# Changing a minibinder against an Actinomadura lipoprotein

Target, a lipoprotein from Actinomadura: MTRPRALAGILSILLTSALGAGCGGAQDKAVEDAADRARDAATELKQTIGLRLSRSPDHRSAYDGLLAGLPRYTPQRGGLLLRSDLAADQAWFDITVVKTATASGGFSHETRTVRLCAHITVRFPAGQRPASSMTDLNCPGDLAKTDPQLGTIDKVVRLGS

Starting binder: NPARRREIIREALRVLRFIIPLLNDFLDNDGDDDDDDDYADDEIRQAMRYQLRRLRRLRRELQ

The predicted pose of the binder on its target:
């Protein structure tokens, strides 16, 4: 009696997990892969910004060069740069990245689109080398819902998760 | 899966294109006289370590 109930319970959990892994697993894998790509893109952008500003003795010229090369976000075209500023002691950049990935699980293929928003800071401490950092930023309003190039955002992801 | 393989290779080439200028900068600044200037190299080293880990992830996906 306990064995049949335990086997039925274990079998139900295994069947539910297998079905979830088959369909839900592909969706979760696609989100994870897209999130990894978004974090890689944000990190590459942070590294580009940080190295460009930290290696230039003319912060204004480096900042202006970065702005000329970064696609500004518009609702019509998308883009990477939301806002930025340069001050005497720091520069900061609010960025957004959007990525897709497709994953397979069992007999299904799932495509997911994620967005990540981040705040990048490059500080210019007196008598020290500049240092860059990146922290989470909440994606405002329609950025969390859609992208003009990639369509519906399935999930907003964070840098650490 | 040929489409996924091409995507992985394209991403690896993007990583290599990013690393080459960093490696040149590292070699130019490594004057053989390392005076413990960790802050000068730290951002370059962190960027290279990150991008090498990214390449290793891509290699695992090809397998």
């Amino acid at each position: 009696m306990t064995r049949p109930r335990a086997l039925a319970g274990i079998l139900s959990i295994l069947l539910t997990s297998a079905l979830g892994a088959g369909c839900g697993g592909a969706q979760d894998k696609a989100v994870e892969d897209a999130a990894d790509r978004a974090r890689d893109a944000a990190t590459e952008l942070k590294q580009t910004i940080g190295l460009r500003l930290s290696r230039s003795p003319d912060h204004r010229s480096a900042y202006d060069g970065l702005l000329a090369g970064l696609p500004r976000y518009t609702p019509q075209r998308g883009g990477l740069l939301l806002r930025s500023d340069l001050a005497a002691d720091q520069a900061w950049f609010d960025i957004t990245v959007v990525k897709t990935a497709t994953a397979s699980g069992g007999f299904s293929h799932e495509t997911r689109t994620v967005r990540l928003c981040a705040h990048i800071t490059v500080r210019f401490p007196a008598g020290q080398r500049p240092a860059s950092s990146m922290t989470d930023l909440n994606c405002p309003g329609d950025l969390a819902k859609t992208d003009p190039q990639l369509g519906t955002i399935d999930k907003v992801v964070r840098l650490g998760s | 899966n040929p489409a996924r393989r091409r995507e992985i290779i394209r991403e690896a080439l993007r990583v290599l294109r990013f690393i080459i200028p960093l490696l040149n900068d590292f070699l130019d600044n490594d004057g053989d006289d390392d005076d413990d200037d960790d802050y000068a190299d730290d951002e370059i080293r962190q960027a290279m370590r990150y991008q090498l880990r990214r390449l290793r992830r891509l290699r695992r996906e090809l397998q």

Every structure and outcome described here came from computational prediction, and none was measured.

## Round 1: A47->N

With A47->N, the design ranked far worse than the starting binder, which remained the template. The alanine, in helix 2, had rested against the target's Q47, and the variant could not be placed reliably. Asparagine may have been too large or too polar for that spot.

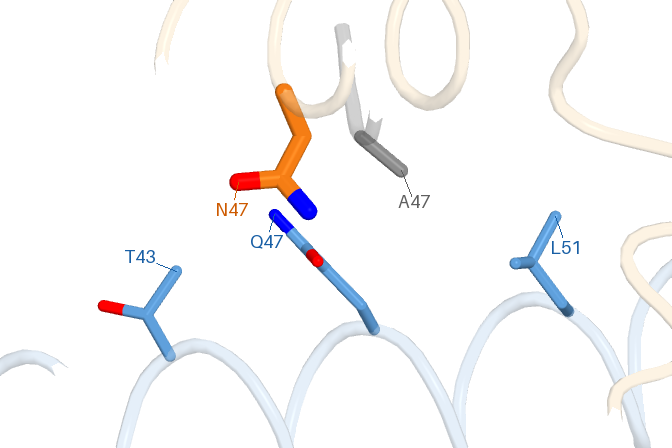
A47->N overlaid on the earlier pose, with the old side chain gray, the new one orange and target T43, Q47 and L51 blue. Here and below, any dashes link polar atoms that lie close in one sampled model; the text follows the consensus of the predictions, so the two can differ.

## Round 2: N1->D, R4->Q, Y39->D

N1->D, R4->Q and Y39->D together scored far below the template and were dropped. Binder N1 had made no steady contact, while R4 had grazed target D33 and Y39 had grazed target R129. Such faint contacts did little to explain why no dependable pose emerged.

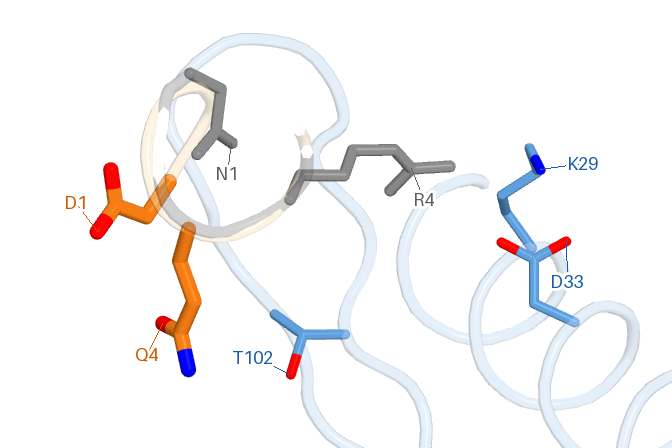
R4->Q and N1->D overlaid on the earlier pose, near target K29, D33 and T102.

## Round 3: A3->Q, A40->I, E43->M

After A3->Q, A40->I and E43->M, predicted affinity was far higher, and this design became the template.

Neither alanine had held a steady contact. Now Q3 in helix 1 hydrogen-bonded to target T102, and I40 in helix 2 lay against target S54 and R55. Binder E43 had touched target L51 and hydrogen-bonded to S132, whereas M43 settled across G50, L51 and S54. Elsewhere, binder N1 reached target H109 and binder E7 met target A101, though binder L22 lost its hold on L51.

Nonpolar side chains plausibly suited the surface around L51, but no single change could be credited.

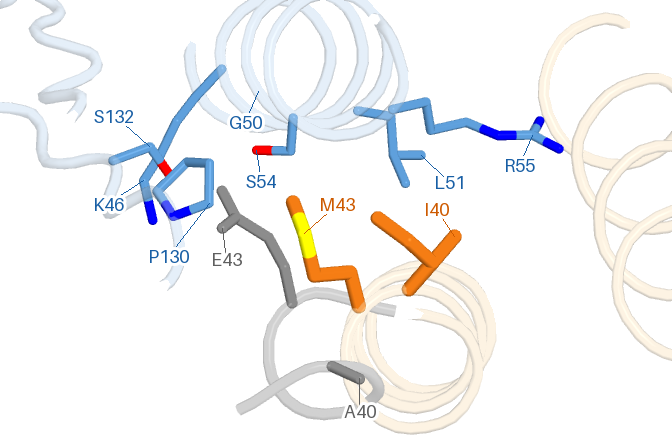
E43->M and A40->I with target G50, L51, S54, R55 and S132.

## Round 4: N1->D

N1->D left the ranking about level and was not kept. The binder's first residue exchanged its contact and hydrogen bond with target H109 for a hydrogen bond to target S104, apparently an even trade.

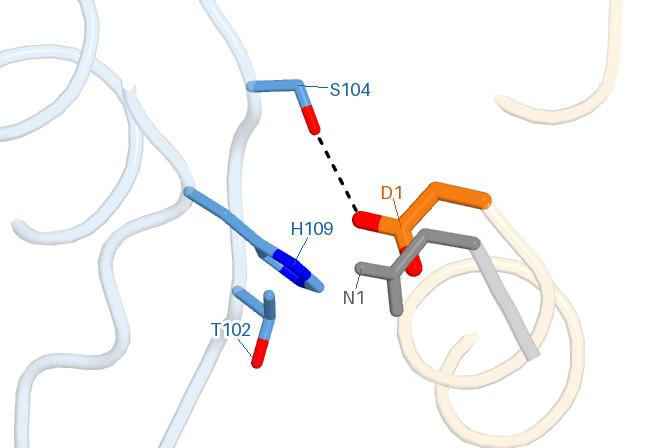
N1->D beside target T102, S104 and H109.

## Round 5: P21->Y

The modelled interface improved with P21->Y, making this the new template. The proline in helix 1 had lacked a steady partner, but the tyrosine leaned on target L51. Binder D25 also gained contact with L51, and binder N29 with target R55. Covering the leucine with a ring probably helped, and removing a proline may have steadied the helix.

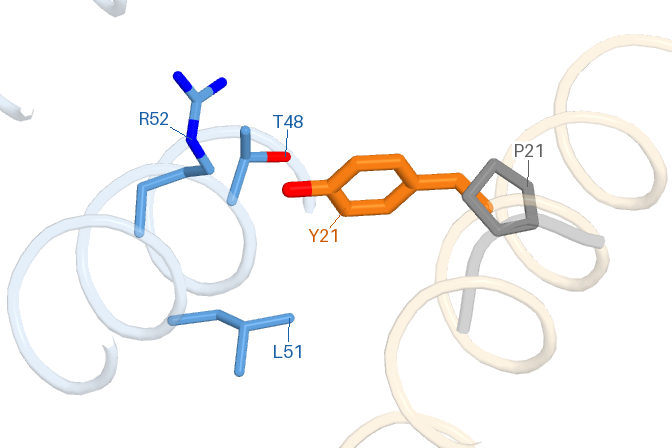
P21->Y with target T48, L51 and R52.

## Round 6: I8->V, D25->F, D42->E

Combining I8->V, D25->F and D42->E gave a design expected to be a much weaker binder, so the template stayed. Binder D25 had touched target L51 and formed a salt bridge with R55. Binder I8 had only brushed target R37, and D42 had no regular partner. The variant's placement was uncertain, and the responsible change could not be singled out.

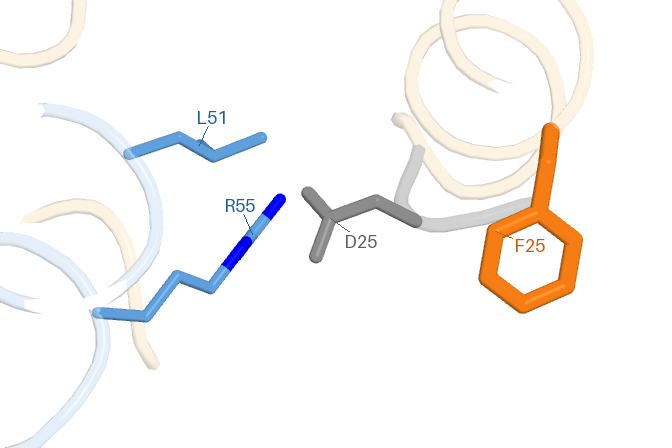
D25->F overlaid on the earlier pose, by target L51 and R55.

## Round 7: R14->E

R14->E scored about the same as the template and was set aside. The helix 1 arginine had formed a salt bridge with target E44 while sitting near the like-charged target K99. Glutamate lost both and faced E44 instead. Each charge met a repelling neighbor, which may explain why neither had the advantage.

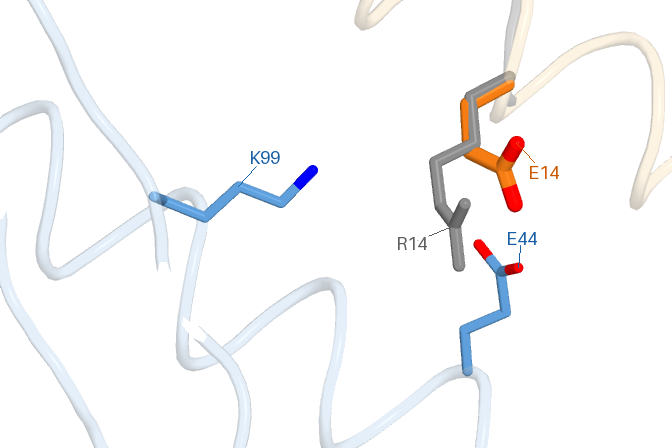
R14->E with target E44 and K99.

## Round 8: D25->F

On its own, D25->F made little difference to predicted affinity, and the template kept its aspartate. The ring lay against target L51, R52 and R55, with a backbone hydrogen bond to R55. The salt bridge disappeared, as did binder N29's contact with R55, so the new packing seemed only to offset the losses. This change alone did not account for round 6.

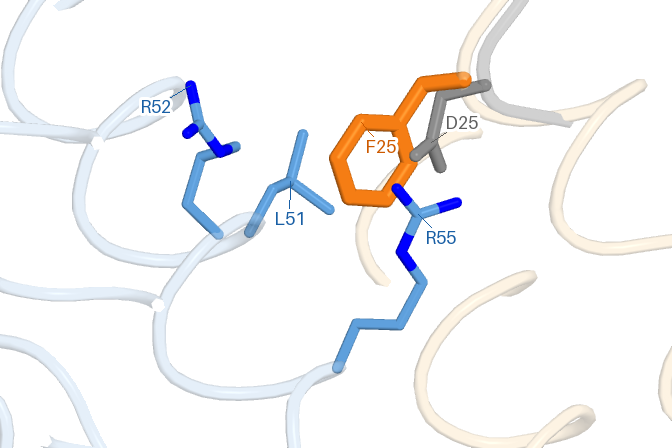
D25->F against target L51, R52 and R55.

## Round 9: D25->F, N29->V, M43->Q

The trio D25->F, N29->V and M43->Q ranked worse and was discarded. Binder F25 touched target L51 and R55 without the salt bridge, and V29 touched R55 as the asparagine had. Binder Q43 gave up methionine's fit against target G50 and S54 for contact with L51 and a hydrogen bond to S54. Binder E11 also came near the like-charged target D40. Since D25->F alone was neutral, suspicion fell on the other changes or the combination.

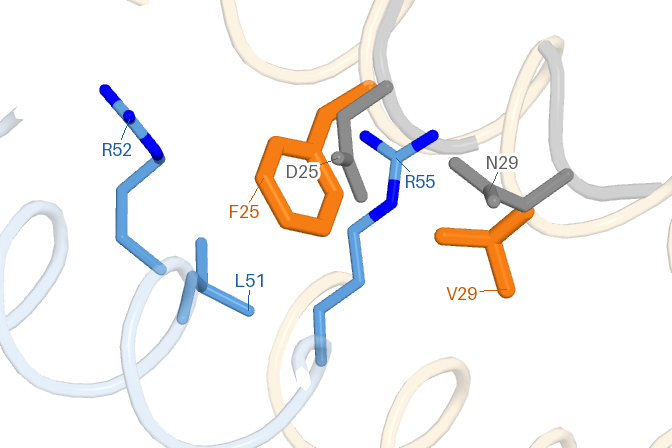
D25->F and N29->V near target L51, R52 and R55.

## Round 10: R4->H, Y39->E, Q51->R

Predicted affinity was far lower with R4->H, Y39->E and Q51->R, and none was retained. In the template, binder R4 lay against target T102, and binder Q51 hydrogen-bonded to target Q47. Binder Y39 rested on the target's loop at R129 and P130, hydrogen-bonding to the P130 backbone. With all these sites altered and no trustworthy pose, the cause stayed open.

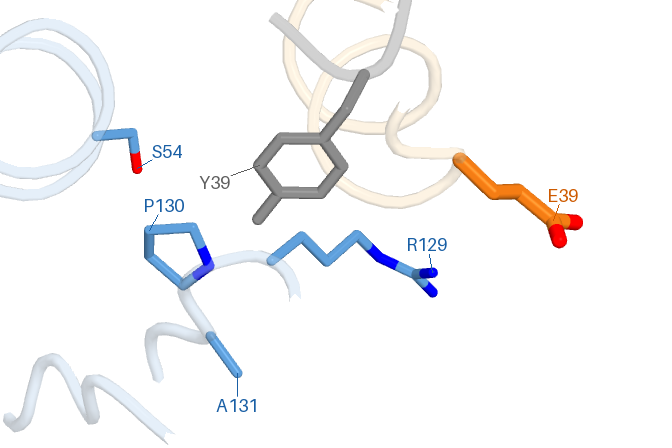
Y39->E overlaid on the earlier pose, near target R129, P130 and A131.

## Round 11: N1->D, I8->V, D25->F

N1->D, I8->V and D25->F scored far below the template, which stood. No convincing pose was found. Binder N1 had only skimmed target T102, S104 and H109, while D25 had engaged L51 and R55. Each of those changes had been tolerated alone, leaving I8->V, shared with round 6, as the main suspect. Binder I8 hardly reached target R37, so it may have supported the binder's own fold, but it was never changed alone.

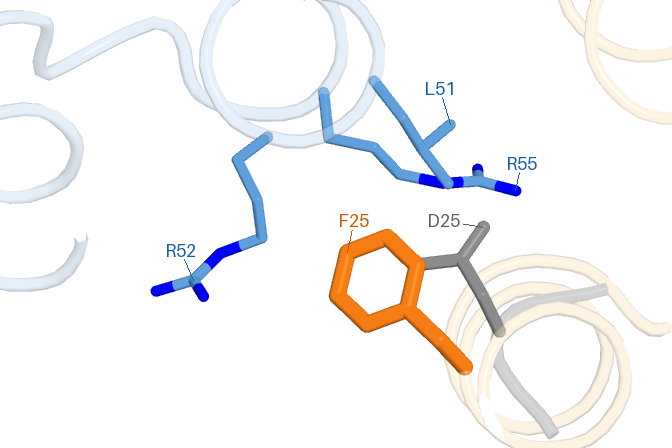
D25->F overlaid on the earlier pose, with target L51, R52 and R55.

## Round 12: E7->L

The modelled interface deteriorated sharply with E7->L, which was rejected. This helix 1 glutamate had formed a salt bridge with target R37, nestled against A101 and T102, and hydrogen-bonded to T102, including its backbone. A leucine side chain can supply neither charge nor hydrogen bonds, which likely explained the lack of a credible pose.

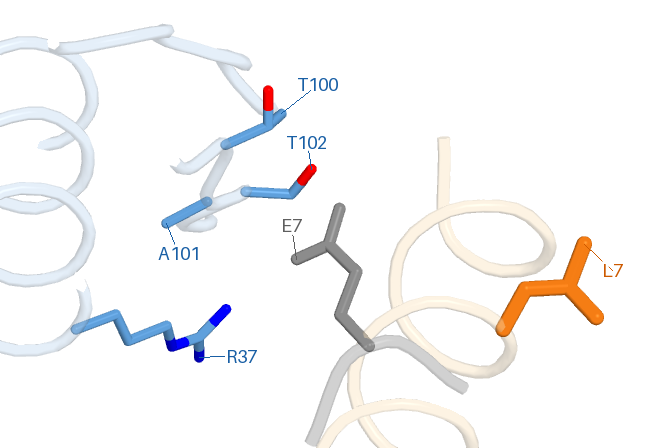
E7->L overlaid on the earlier pose, among target R37, T100, A101 and T102.

## Round 13: D25->N, I44->V, A47->Y

A design carrying D25->N, I44->V and A47->Y ranked far worse and went no further. Its position on the target was unresolved. The changes removed the charge facing target R55, shortened a side chain touching target L51, and put a large ring where alanine had met target Q47. Crowding there would fit round 1, although the other changes could have contributed.

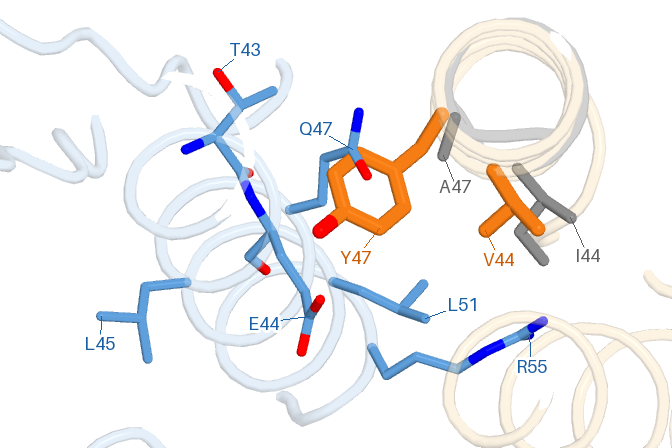
A47->Y and I44->V overlaid on the earlier pose, near target T43, Q47, L51 and R55.

## Round 14: E61->D

E61->D was expected to bind much more weakly, so glutamate stayed. Near the end of helix 2, it had formed a salt bridge with target R37 despite the like-charged target D33 nearby. The shorter aspartate may have struggled to reach R37, though the variant's pose was too uncertain to tell.

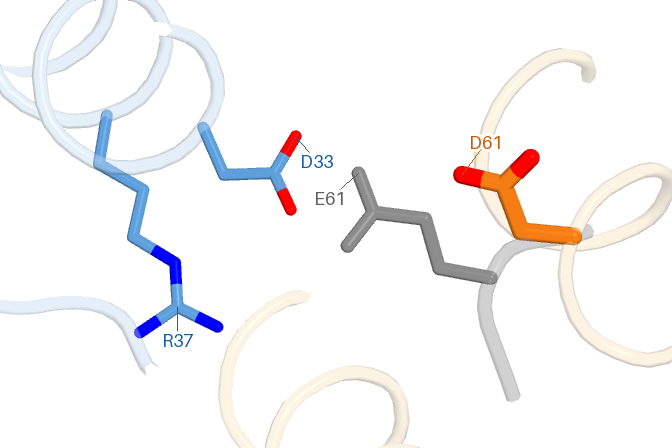
E61->D beside target D33 and R37.

## Round 15: Y39->D

Y39->D ranked roughly even with the template and was not adopted. The aspartate still touched target R129 but lost tyrosine's contact and backbone hydrogen bond with P130. Binder D25 also sat less closely against target R55. The ring thus appeared dispensable, suggesting that its loss alone had not caused the drop in round 10.

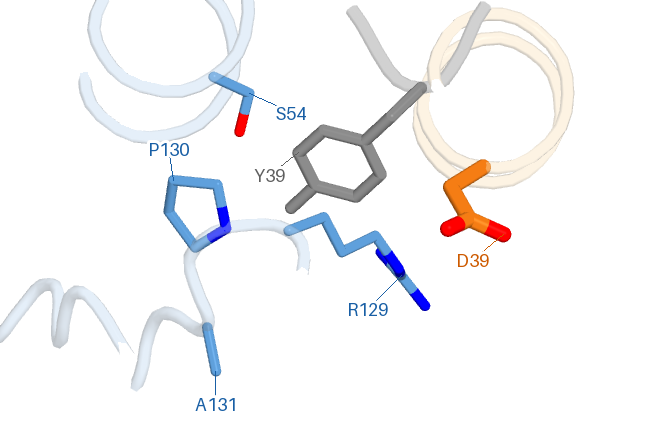
Y39->D with target S54, R129, P130 and A131.

## Round 16: L22->N

With L22->N, predicted affinity fell steeply, and the template was unchanged. This helix 1 leucine had made only glancing contact with target L51, too little to explain why the variant found no reliable placement. A polar residue here may have disturbed the packing between the binder's helices.

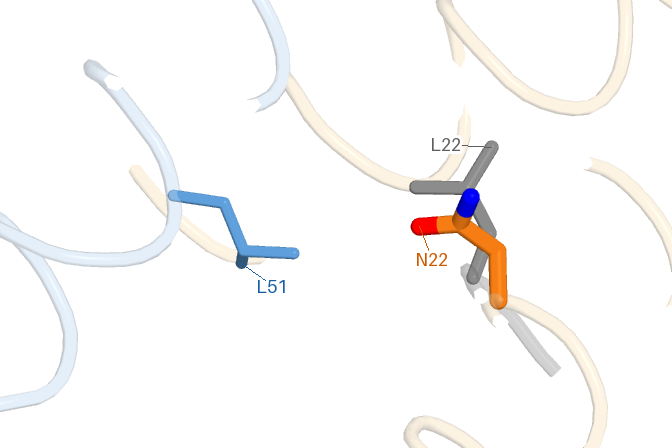
L22->N overlaid on the earlier pose, near target L51.

## Round 17: Q3->E, E11->K, D37->K

Q3->E, E11->K and D37->K scored far below the template and were abandoned. Binder E11 had touched target R37 and formed a salt bridge with K99, whereas K11 brought a like charge near R37. Binder E3 lost the hydrogen bond to target T102, and binder position 37 had no steady contact before or after.

The pose shifted, costing binder R4 its contact with T102 and binder E7 its contacts with A101 and the T102 backbone. Charge repulsion was a plausible cause but was not isolated.

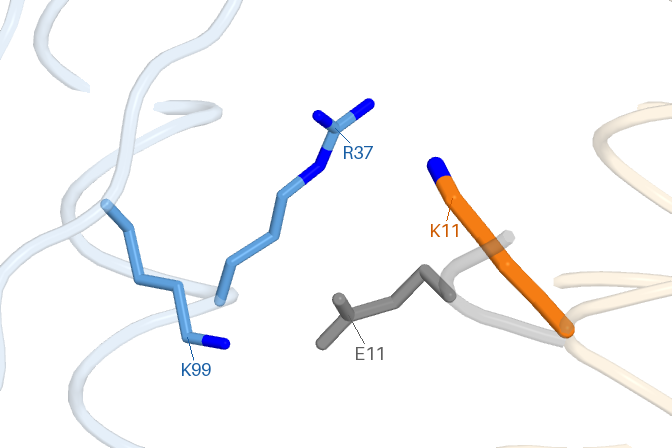
E11->K with target R37 and K99.

## Round 18: A47->P

A47->P ranked far worse, and the alanine was kept. The variant could not be positioned with confidence. Proline lacks the backbone hydrogen that a helix needs, so it probably distorted helix 2 where alanine had met target Q47.

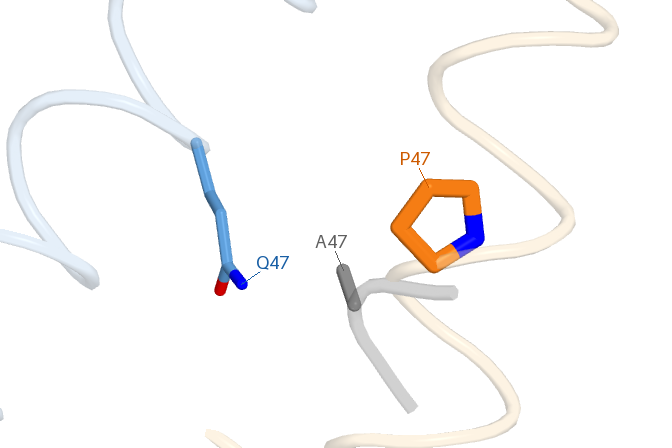
A47->P overlaid on the earlier pose, next to target Q47.

## The final design

The best design was the template from round 5, carrying A3->Q, P21->Y, A40->I and E43->M. It ranked far better than the start, and its interface was predicted with confidence.

Final binder: NPQRRREIIREALRVLRFIIYLLNDFLDNDGDDDDDDDYIDDMIRQAMRYQLRRLRRLRRELQ

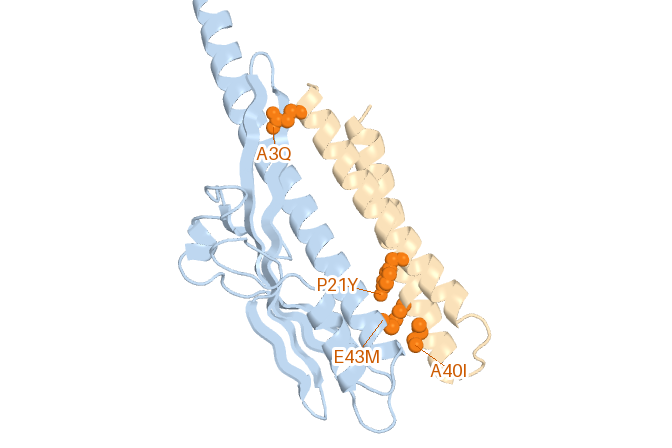
The whole final complex, with the target pale blue, the binder pale orange and side chains that differ from the start as orange spheres.

## What this target wants

The predictions favored nonpolar cover around target G50, L51, S54 and R55, supplied by binder Y21, I40, M43 and I44. Of these, only Y21's benefit was shown alone. Binder position 25 accepted either aspartate or phenylalanine.

Near target R37 they favored glutamate at binder positions 7 and 61, with E7 also hydrogen-bonding to T102. Binder Q3 bonded to T102 as well, and E11 paired with target K99, though neither was tested separately. Binder F18 lay against target E44 and Q47, while binder Y50, R54 and R57 engaged the acidic target D40. These last positions were never varied.

The predictions also favored alanine at binder position 47, leucine at 22 and, less certainly, isoleucine at 8. Binder positions 1, 14 and 39 tolerated acidic replacements without gain. The changes to avoid were a bulkier residue or proline at 47, a polar residue at 22, leucine at 7, a shorter acid at 61 and probably a positive charge at 11.